# Substitutions in a minibinder against a DUF6898 domain-containing protein

Our target was a DUF6898 domain-containing protein from Alphaproteobacteria.

Target sequence: MSDATGSDDGDWEAIIEFRRIGTALQVIAIDPETGREVSMVGDPRLSRHELGRLAAQKLRYVLTKHADQSNG

Starting binder: QLFNFNFSKEERKVIYEYMKSAYREMMELLKKPGKSIEEITKKLIDKYLTGLSDDPELIKKAKKFLNEVYKEFGKDPLTAIDMGYEIAKDLANQ

Backbone model:
Amino acid sequence: MSDATGSDDGDWEAIIEFRRIGTALQVIAIDPETGREVSMVGDPRLSRHELGRLAAQKLRYVLTKHADQSNG
Amino acid sequence: QLFNFNFSKEERKVIYEYMKSAYREMMELLKKPGKSIEEITKKLIDKYLTGLSDDPELIKKAKKFLNEVYKEFGKDPLTAIDMGYEIAKDLANQ
Repeated sequence: MSDATGSDDGDWEAIIEFRRIGTALQVIAIDPETGREVSMVGDPRLSRHELGRLAAQKLRYVLTKHADQSNG
Repeated sequence: QLFNFNFSKEERKVIYEYMKSAYREMMELLKKPGKSIEEITKKLIDKYLTGLSDDPELIKKAKKFLNEVYKEFGKDPLTAIDMGYEIAKDLANQ
């Protein structure tokens, strides 16, 4: 069964992967340029698009805090 | 704002330990068969967001921190606890 809905906006770059954790989803966001990744627990009642957005937001937070640490 | 808290080192330690406990319990509950997301989130809310009686002053601050994360970031308690744990770790390592 094909799972790819495919065309999202071109502004968002993270690779999103889903895995099940009991009654919730683990949402993994990966920065393809650096290979940095984060994992987030997601509520399956949210859409996959919304879950991906939330995981990408966490990734951006982590990448931004890491860059600040590198500069300091 | 939420991510630029002005906490002392002692407060950061308490918040970190609180969020670590909340995160660990969340993961344990999610792995149990037969519980719905609604049951799990209600239990987490009751324990970590609204069950405040007799809390030490520092634990009260940790609950307030999580409540602020819940209001600002999360679409639900699971996201709030996940993100709160991440922020608390970051604060404790500074």

All the structures and binding outcomes here were computed rather than measured.

## Asp76His + Thr79Ile

Relative to the starting design, Asp76His + Thr79Ile was predicted to benefit binding. The binder's loop residue Asp76 had sat against the target's Asp43, acid beside acid; histidine lay against the target's Leu46 instead. In helix 4, Ile79 kept threonine's contact with the target's Met40 and also reached Leu54. Relieved repulsion and added hydrophobic contact could both have helped. This variant became the baseline.

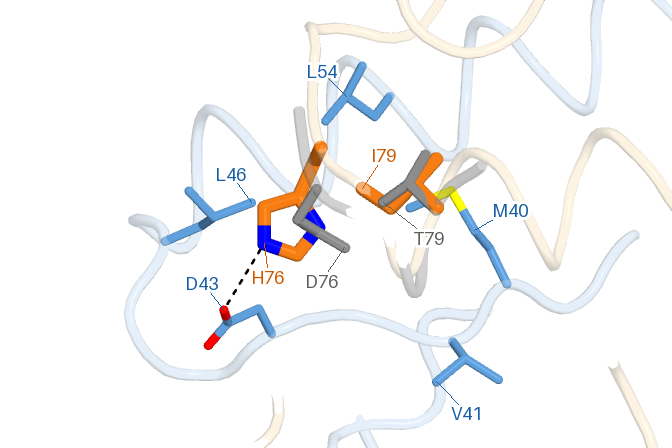
Asp76His + Thr79Ile near target Met40, Asp43, Leu46 and Leu54, with old side chains gray, new ones orange and target residues blue. Here and below, any dashes link polar atoms that lie close in one sampled model; only those that persist from model to model count as bonds in the text.

## Glu86Lys

From what the model said, Glu86Lys likely enhanced binding. This helix 4 position stayed against the target's Lys58 and Tyr61 but let go of Val62. Putting a positive charge beside Lys58 hardly seems helpful, and the contacts did not explain the gain. Lys86 was carried forward.

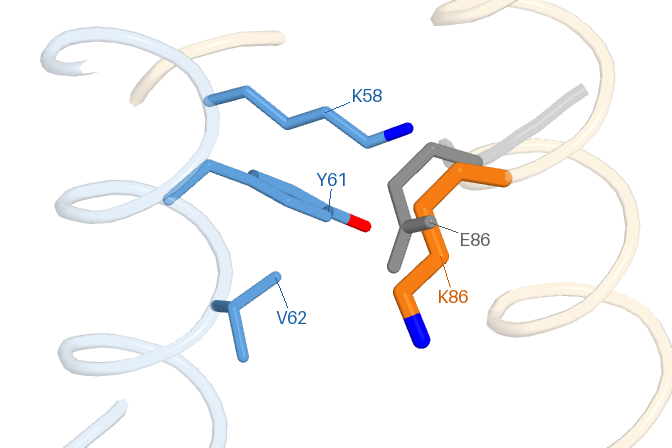
Glu86Lys with target Lys58, Tyr61 and Val62.

## Lys32Asp + Leu78Val

When Lys32Asp + Leu78Val was introduced, predicted binding held steady. Loop position 32 only grazed the target's Thr23 with either charge. In helix 4, the shorter Val78 kept the target's Val41 but lost Asp43, a contact that appeared dispensable. The baseline stayed as it was.

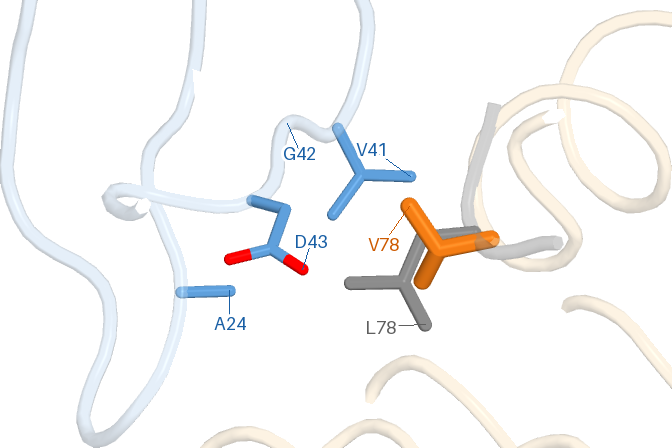
Leu78Val with target Val41, Gly42 and Asp43.

## Ile37Val + Asp90Glu

Ile37Val + Asp90Glu was predicted to be strongly detrimental to binding. In helix 2, Val37 still touched the target's Thr23 and Pro44 but lost Arg45, and the binder's Glu38 lost its salt bridge to that arginine. A backbone hydrogen bond from the binder's Leu30 to the target's Thr23 also went. Glu90, in helix 4, preserved aspartate's hydrogen bond to the target's Tyr61. We could not separate the two substitutions here, and neither was kept.

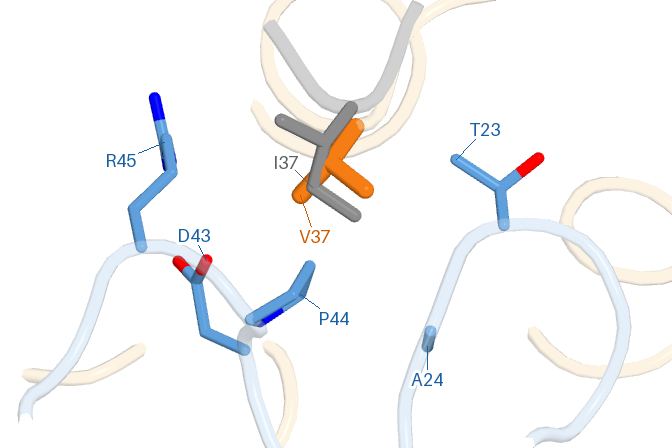
Ile37Val with target Thr23, Pro44 and Arg45.

## Asp82Thr

According to the model, Asp82Thr likely diminished binding greatly. Look at what Asp82 had done from helix 4: it lay against the target's Met40, hydrogen-bonded to the backbone of Val41 and formed a salt bridge with Lys58. Threonine is uncharged and branched, so it probably could not fill those roles. The variant could not be placed reliably on the target and was dropped.

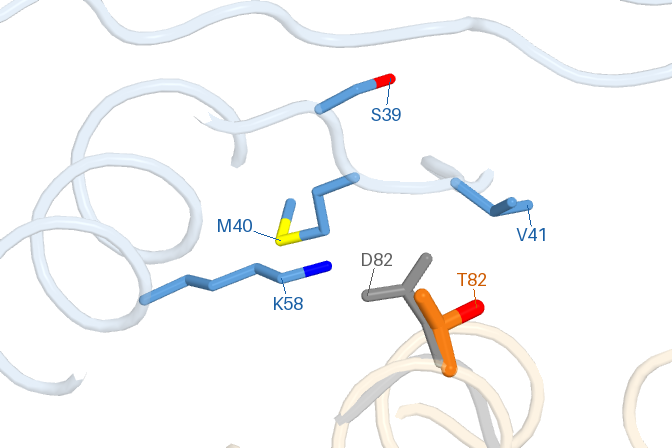
Asp82Thr, laid onto the earlier design's pose, with target Met40, Val41 and Lys58.

## Gln1Lys + Asp82Ser

With Gln1Lys + Asp82Ser in the baseline, predicted binding declined sharply. Again, no trustworthy arrangement emerged. The binder's Gln1 had made no lasting target contact, so suspicion fell on Ser82: like threonine, it offered a hydroxyl where a carboxylate had been. We kept Gln1 and Asp82.

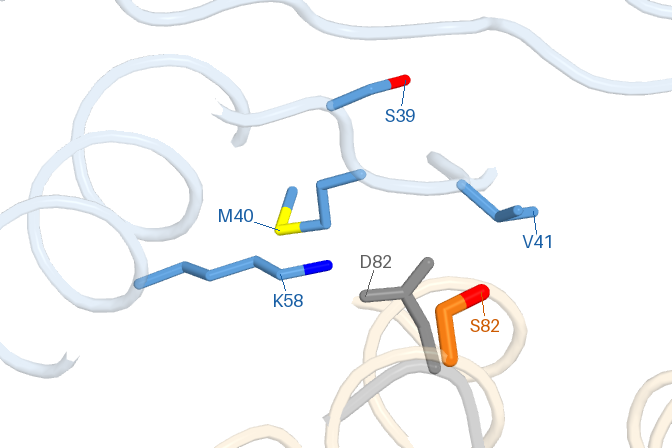
Asp82Ser, laid onto the earlier design's pose, with target Met40, Val41 and Lys58.

## Ile87His

Relative to the baseline, Ile87His was expected to harm binding severely. Isoleucine in helix 4 had rested on the target's Tyr61. Histidine did too, and even added a hydrogen bond, but the binder's Met83 and Asp90 lost their packing against that tyrosine. The polar ring may have disturbed the fit of its neighbours. Ile87 stayed.

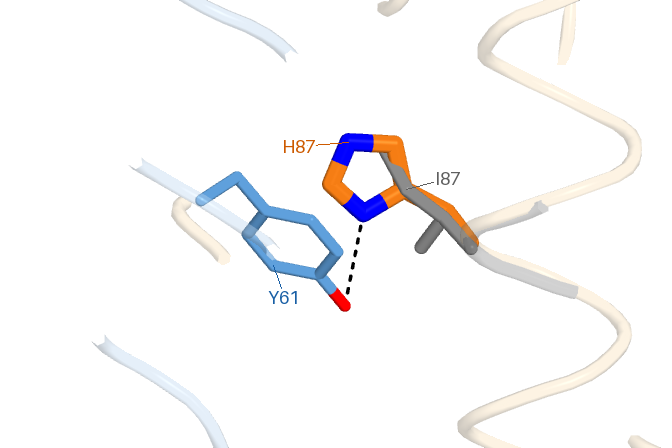
Ile87His with target Tyr61.

## Glu72Met + Asp90Tyr

The model indicated that Glu72Met + Asp90Tyr likely weakened binding a great deal. Glu72, in helix 3, had only brushed the target's Gln57, whereas Asp90 had hydrogen-bonded to Tyr61. A bulky ring replacing that small acid was the more plausible cause, though the complex was too uncertain to tell. Both were discarded.

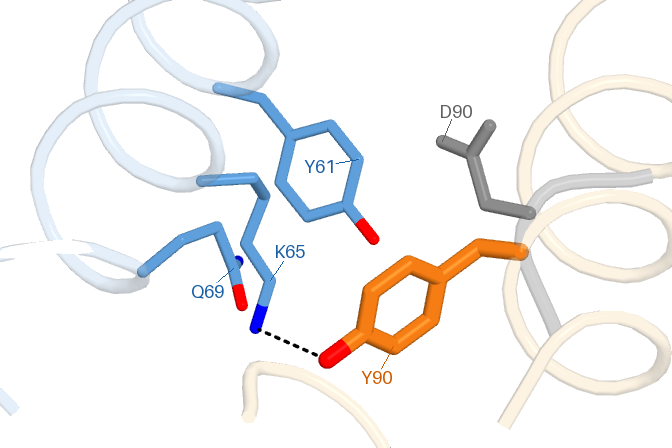
Asp90Tyr with target Tyr61, Lys65 and Gln69.

## Phe73Tyr + Met83Ser

When Phe73Tyr + Met83Ser was introduced, computed binding fell steeply. Phe73, in helix 3, had covered the target's Leu54 and Gln57, and Met83, in helix 4, had lain along Lys58 and Tyr61. Adding a hydroxyl to one and shortening the other to serine could each have spoiled hydrophobic packing. The variant had no dependable placement and was set aside.

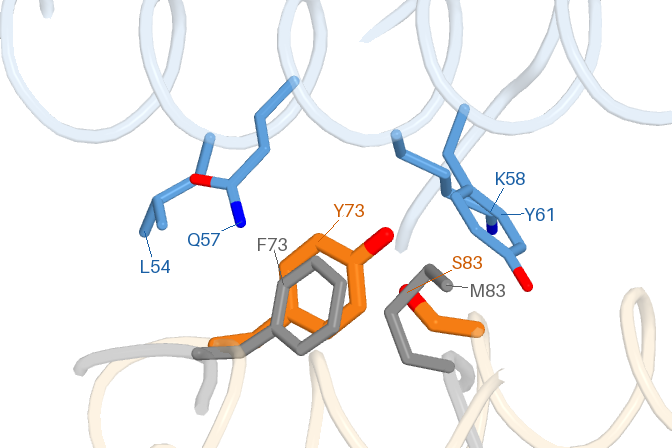
Phe73Tyr + Met83Ser with target Leu54, Gln57, Lys58 and Tyr61.

## His76Tyr + Gln94Tyr

His76Tyr + Gln94Tyr was predicted to be detrimental to binding. Tyr76 reproduced histidine's contact with the target's Leu46 and its hydrogen bond to Glu50. At the binder's C-terminus, Tyr94 lost only a glancing touch on the target's Lys65. These contacts left the decline unexplained, and the baseline stood.

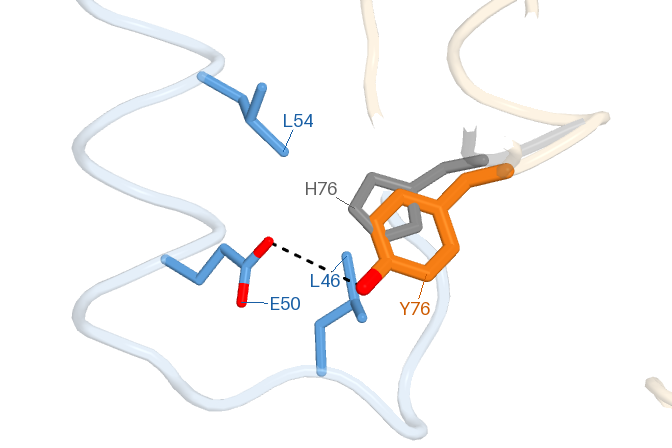
His76Tyr with target Leu46, Glu50 and Leu54.

## Ser36Asn

From what the model said, Ser36Asn likely had no effect on binding. This loop serine had scarcely reached the target's Thr23, and asparagine made no persistent contact. Nearby binder residues traded contacts with the target's Ile21, Thr23 and Val41, apparently evenly. Ser36 remained.

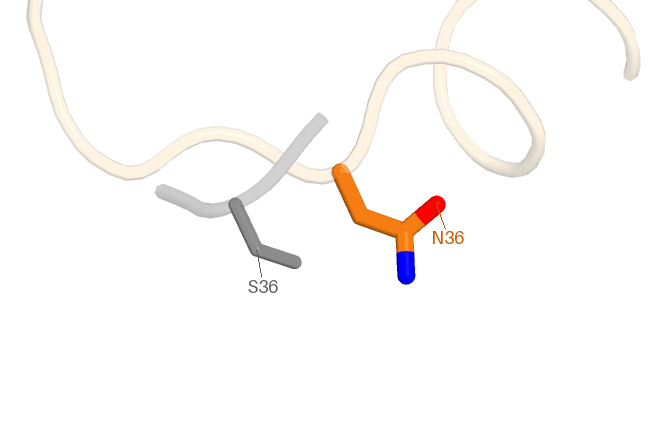
Ser36Asn, with no target residue close enough to be drawn.

## Leu30Ile + Ile87Val

When Leu30Ile + Ile87Val entered the baseline, predicted binding improved. In helix 1, Ile30 retained leucine's backbone hydrogen bonds to the target's Thr23 and its contact with Ala24, and added hydrophobic contact with Ile21. The smaller Val87 still rested on the target's Tyr61. Elsewhere, the binder's Thr41 gained a hydrogen bond to the target's Arg45, and Asp90 reached Lys65. We could credit only the pair, and both were carried forward.

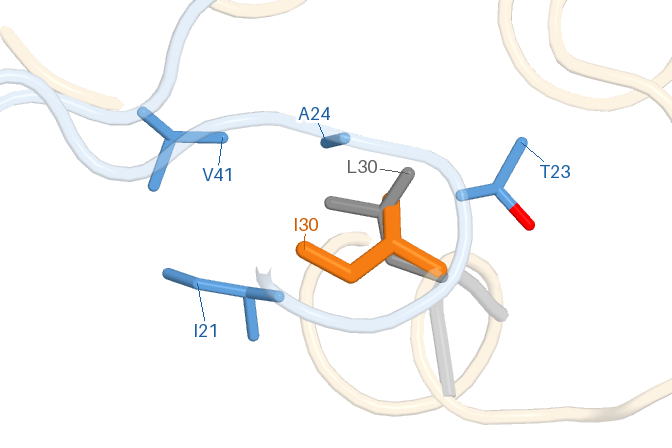
Leu30Ile with target Ile21, Thr23, Ala24 and Val41.

## Phe3His

Against this new baseline, Phe3His was predicted to be neutral for binding. Either ring, near the binder's N-terminus, only skimmed the target's Tyr61, so there was probably little to gain or lose. Phe3 stayed.

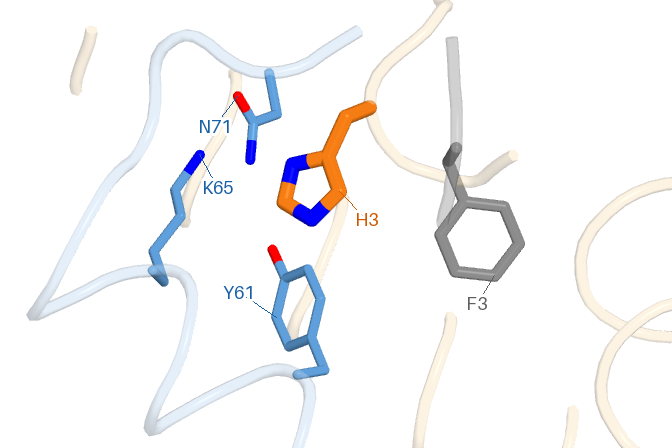
Phe3His with target Tyr61, Lys65 and Asn71.

## His76Asp

By the model's account, His76Asp likely diminished binding greatly. The restored aspartate touched the target's Leu46 and even hydrogen-bonded to the backbone of Asp43, while the binder's Thr41 lost its bond to Arg45. A negative charge near the target's Asp43 and Glu50 probably cost more than the new bond returned. This suggested that histidine had contributed to the first variant's gain, and we retained it.

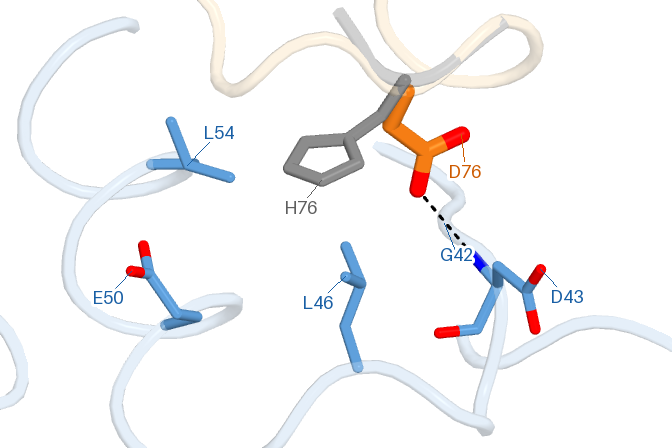
His76Asp with target Asp43, Leu46 and Glu50.

## Leu2Phe + Ile37Tyr

With Leu2Phe + Ile37Tyr introduced, predicted binding dropped sharply. Phe2 kept leucine's contact with the target's Tyr61 and added Thr64. Tyr37 hydrogen-bonded to the target's Thr23 but packed against Asp43 and Pro44, abandoning Arg45. The binder's Glu38 and Thr41 also lost contacts with that arginine, and Glu38 came close to the like-charged Asp43. The large ring may have displaced helix 2, although it was not tested alone. Neither substitution was kept.

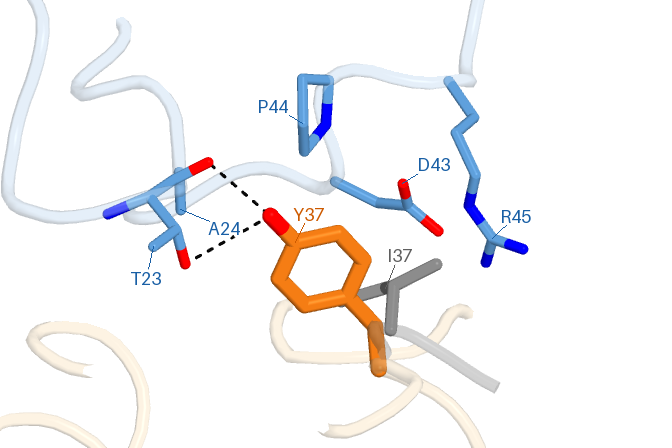
Ile37Tyr, with the old binder laid onto the new pose, near target Thr23, Asp43, Pro44 and Arg45.

## Ile30Glu

Ile30Glu was expected to be highly detrimental to binding. Isoleucine had nestled against the target's Ile21 and Ala24, where a carboxylate would presumably pay for shedding water and find no opposite charge. The model could not settle on a credible complex, and Ile30 stayed.

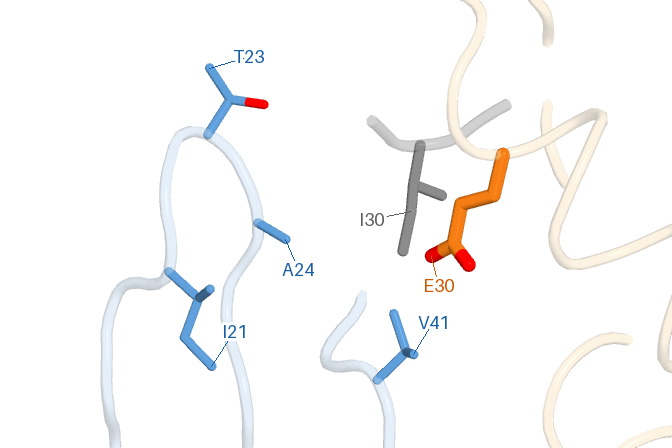
Ile30Glu with target Ile21, Thr23, Ala24 and Val41.

## Ile37Val + Lys86Arg

The model suggested that Ile37Val + Lys86Arg likely left binding unchanged. This time Val37 held the target's Thr23, Pro44 and Arg45, just as isoleucine had. Arg86 stayed against the target's Lys58 and exchanged Tyr61 for Val62. Valine's apparent tolerance cast suspicion on Asp90Glu in the earlier pairing, though the baseline and partner substitution both differed. Neither was adopted.

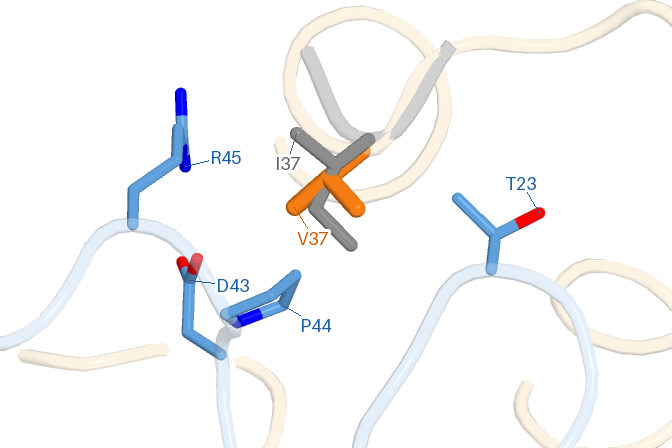
Ile37Val with target Thr23, Asp43, Pro44 and Arg45.

## Val87Trp

When Val87Trp was introduced, predicted binding declined. Tryptophan still met the target's Tyr61, but the binder's Leu2 lost contact with it, and hydrogen bonds to the target's Arg45 and Gln57 disappeared. The large ring may have crowded the site and shifted the binder. Val87 remained.

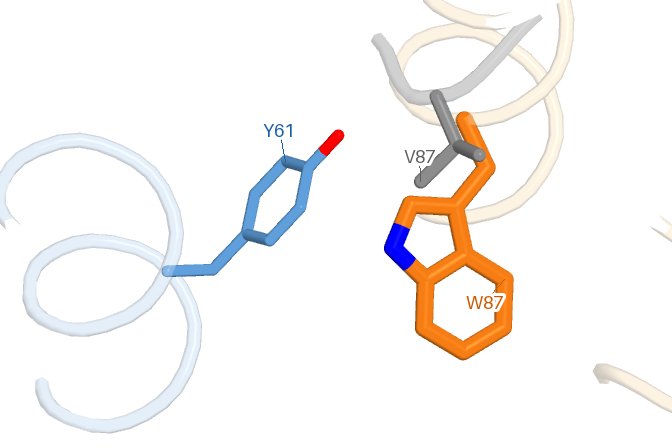
Val87Trp with target Tyr61.

## The final design and what the target wants

The best design carried Leu30Ile + Asp76His + Thr79Ile + Glu86Lys + Ile87Val. It was predicted to bind far better than the start, with a confidently modelled interface.

Final binder: QLFNFNFSKEERKVIYEYMKSAYREMMELIKKPGKSIEEITKKLIDKYLTGLSDDPELIKKAKKFLNEVYKEFGKHPLIAIDMGYKVAKDLANQ

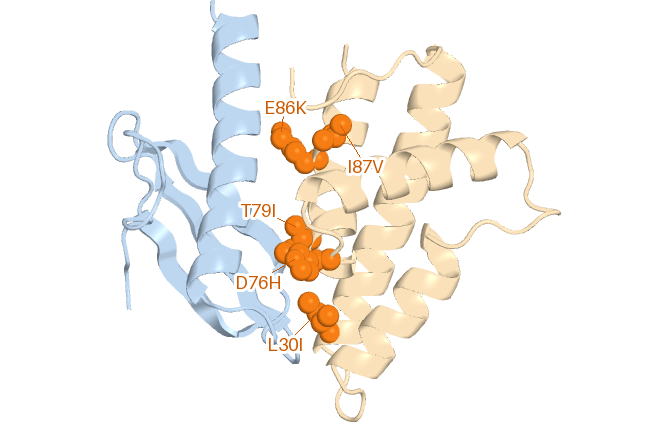
The final complex, with the target pale blue, the binder pale orange and side chains that differ from the start as orange spheres.

So what did the predictions favor? At the centre, they favored the binder's Asp82, linking the target's Val41 backbone and Lys58. Around it they favored hydrophobic side chains: Ile79 on the target's Met40 and Leu54, Phe73 on Leu54 and Gln57, and Met83 on Lys58 and Tyr61, though these were only changed in pairs.

Around the target's Tyr61, they favored a compact aliphatic residue at binder position 87, aspartate at 90, and lysine over glutamate at 86, with arginine apparently tolerated. At the other end, they favored Ile30 against the target's Ile21 and Ala24, and isoleucine or perhaps valine at 37, with the binder's Glu38 and Thr41 engaging the target's Arg45. Histidine suited position 76, beside the target's Leu46.

The predictions argued against acids at binder positions 30 and 76, small hydroxyl residues at 82, histidine or tryptophan at 87 and, less certainly, longer side chains at 37 and 90. Above all, a new hydrogen bond was no guarantee of better predicted binding when it came with an ill-placed charge or the loss of neighbouring contacts.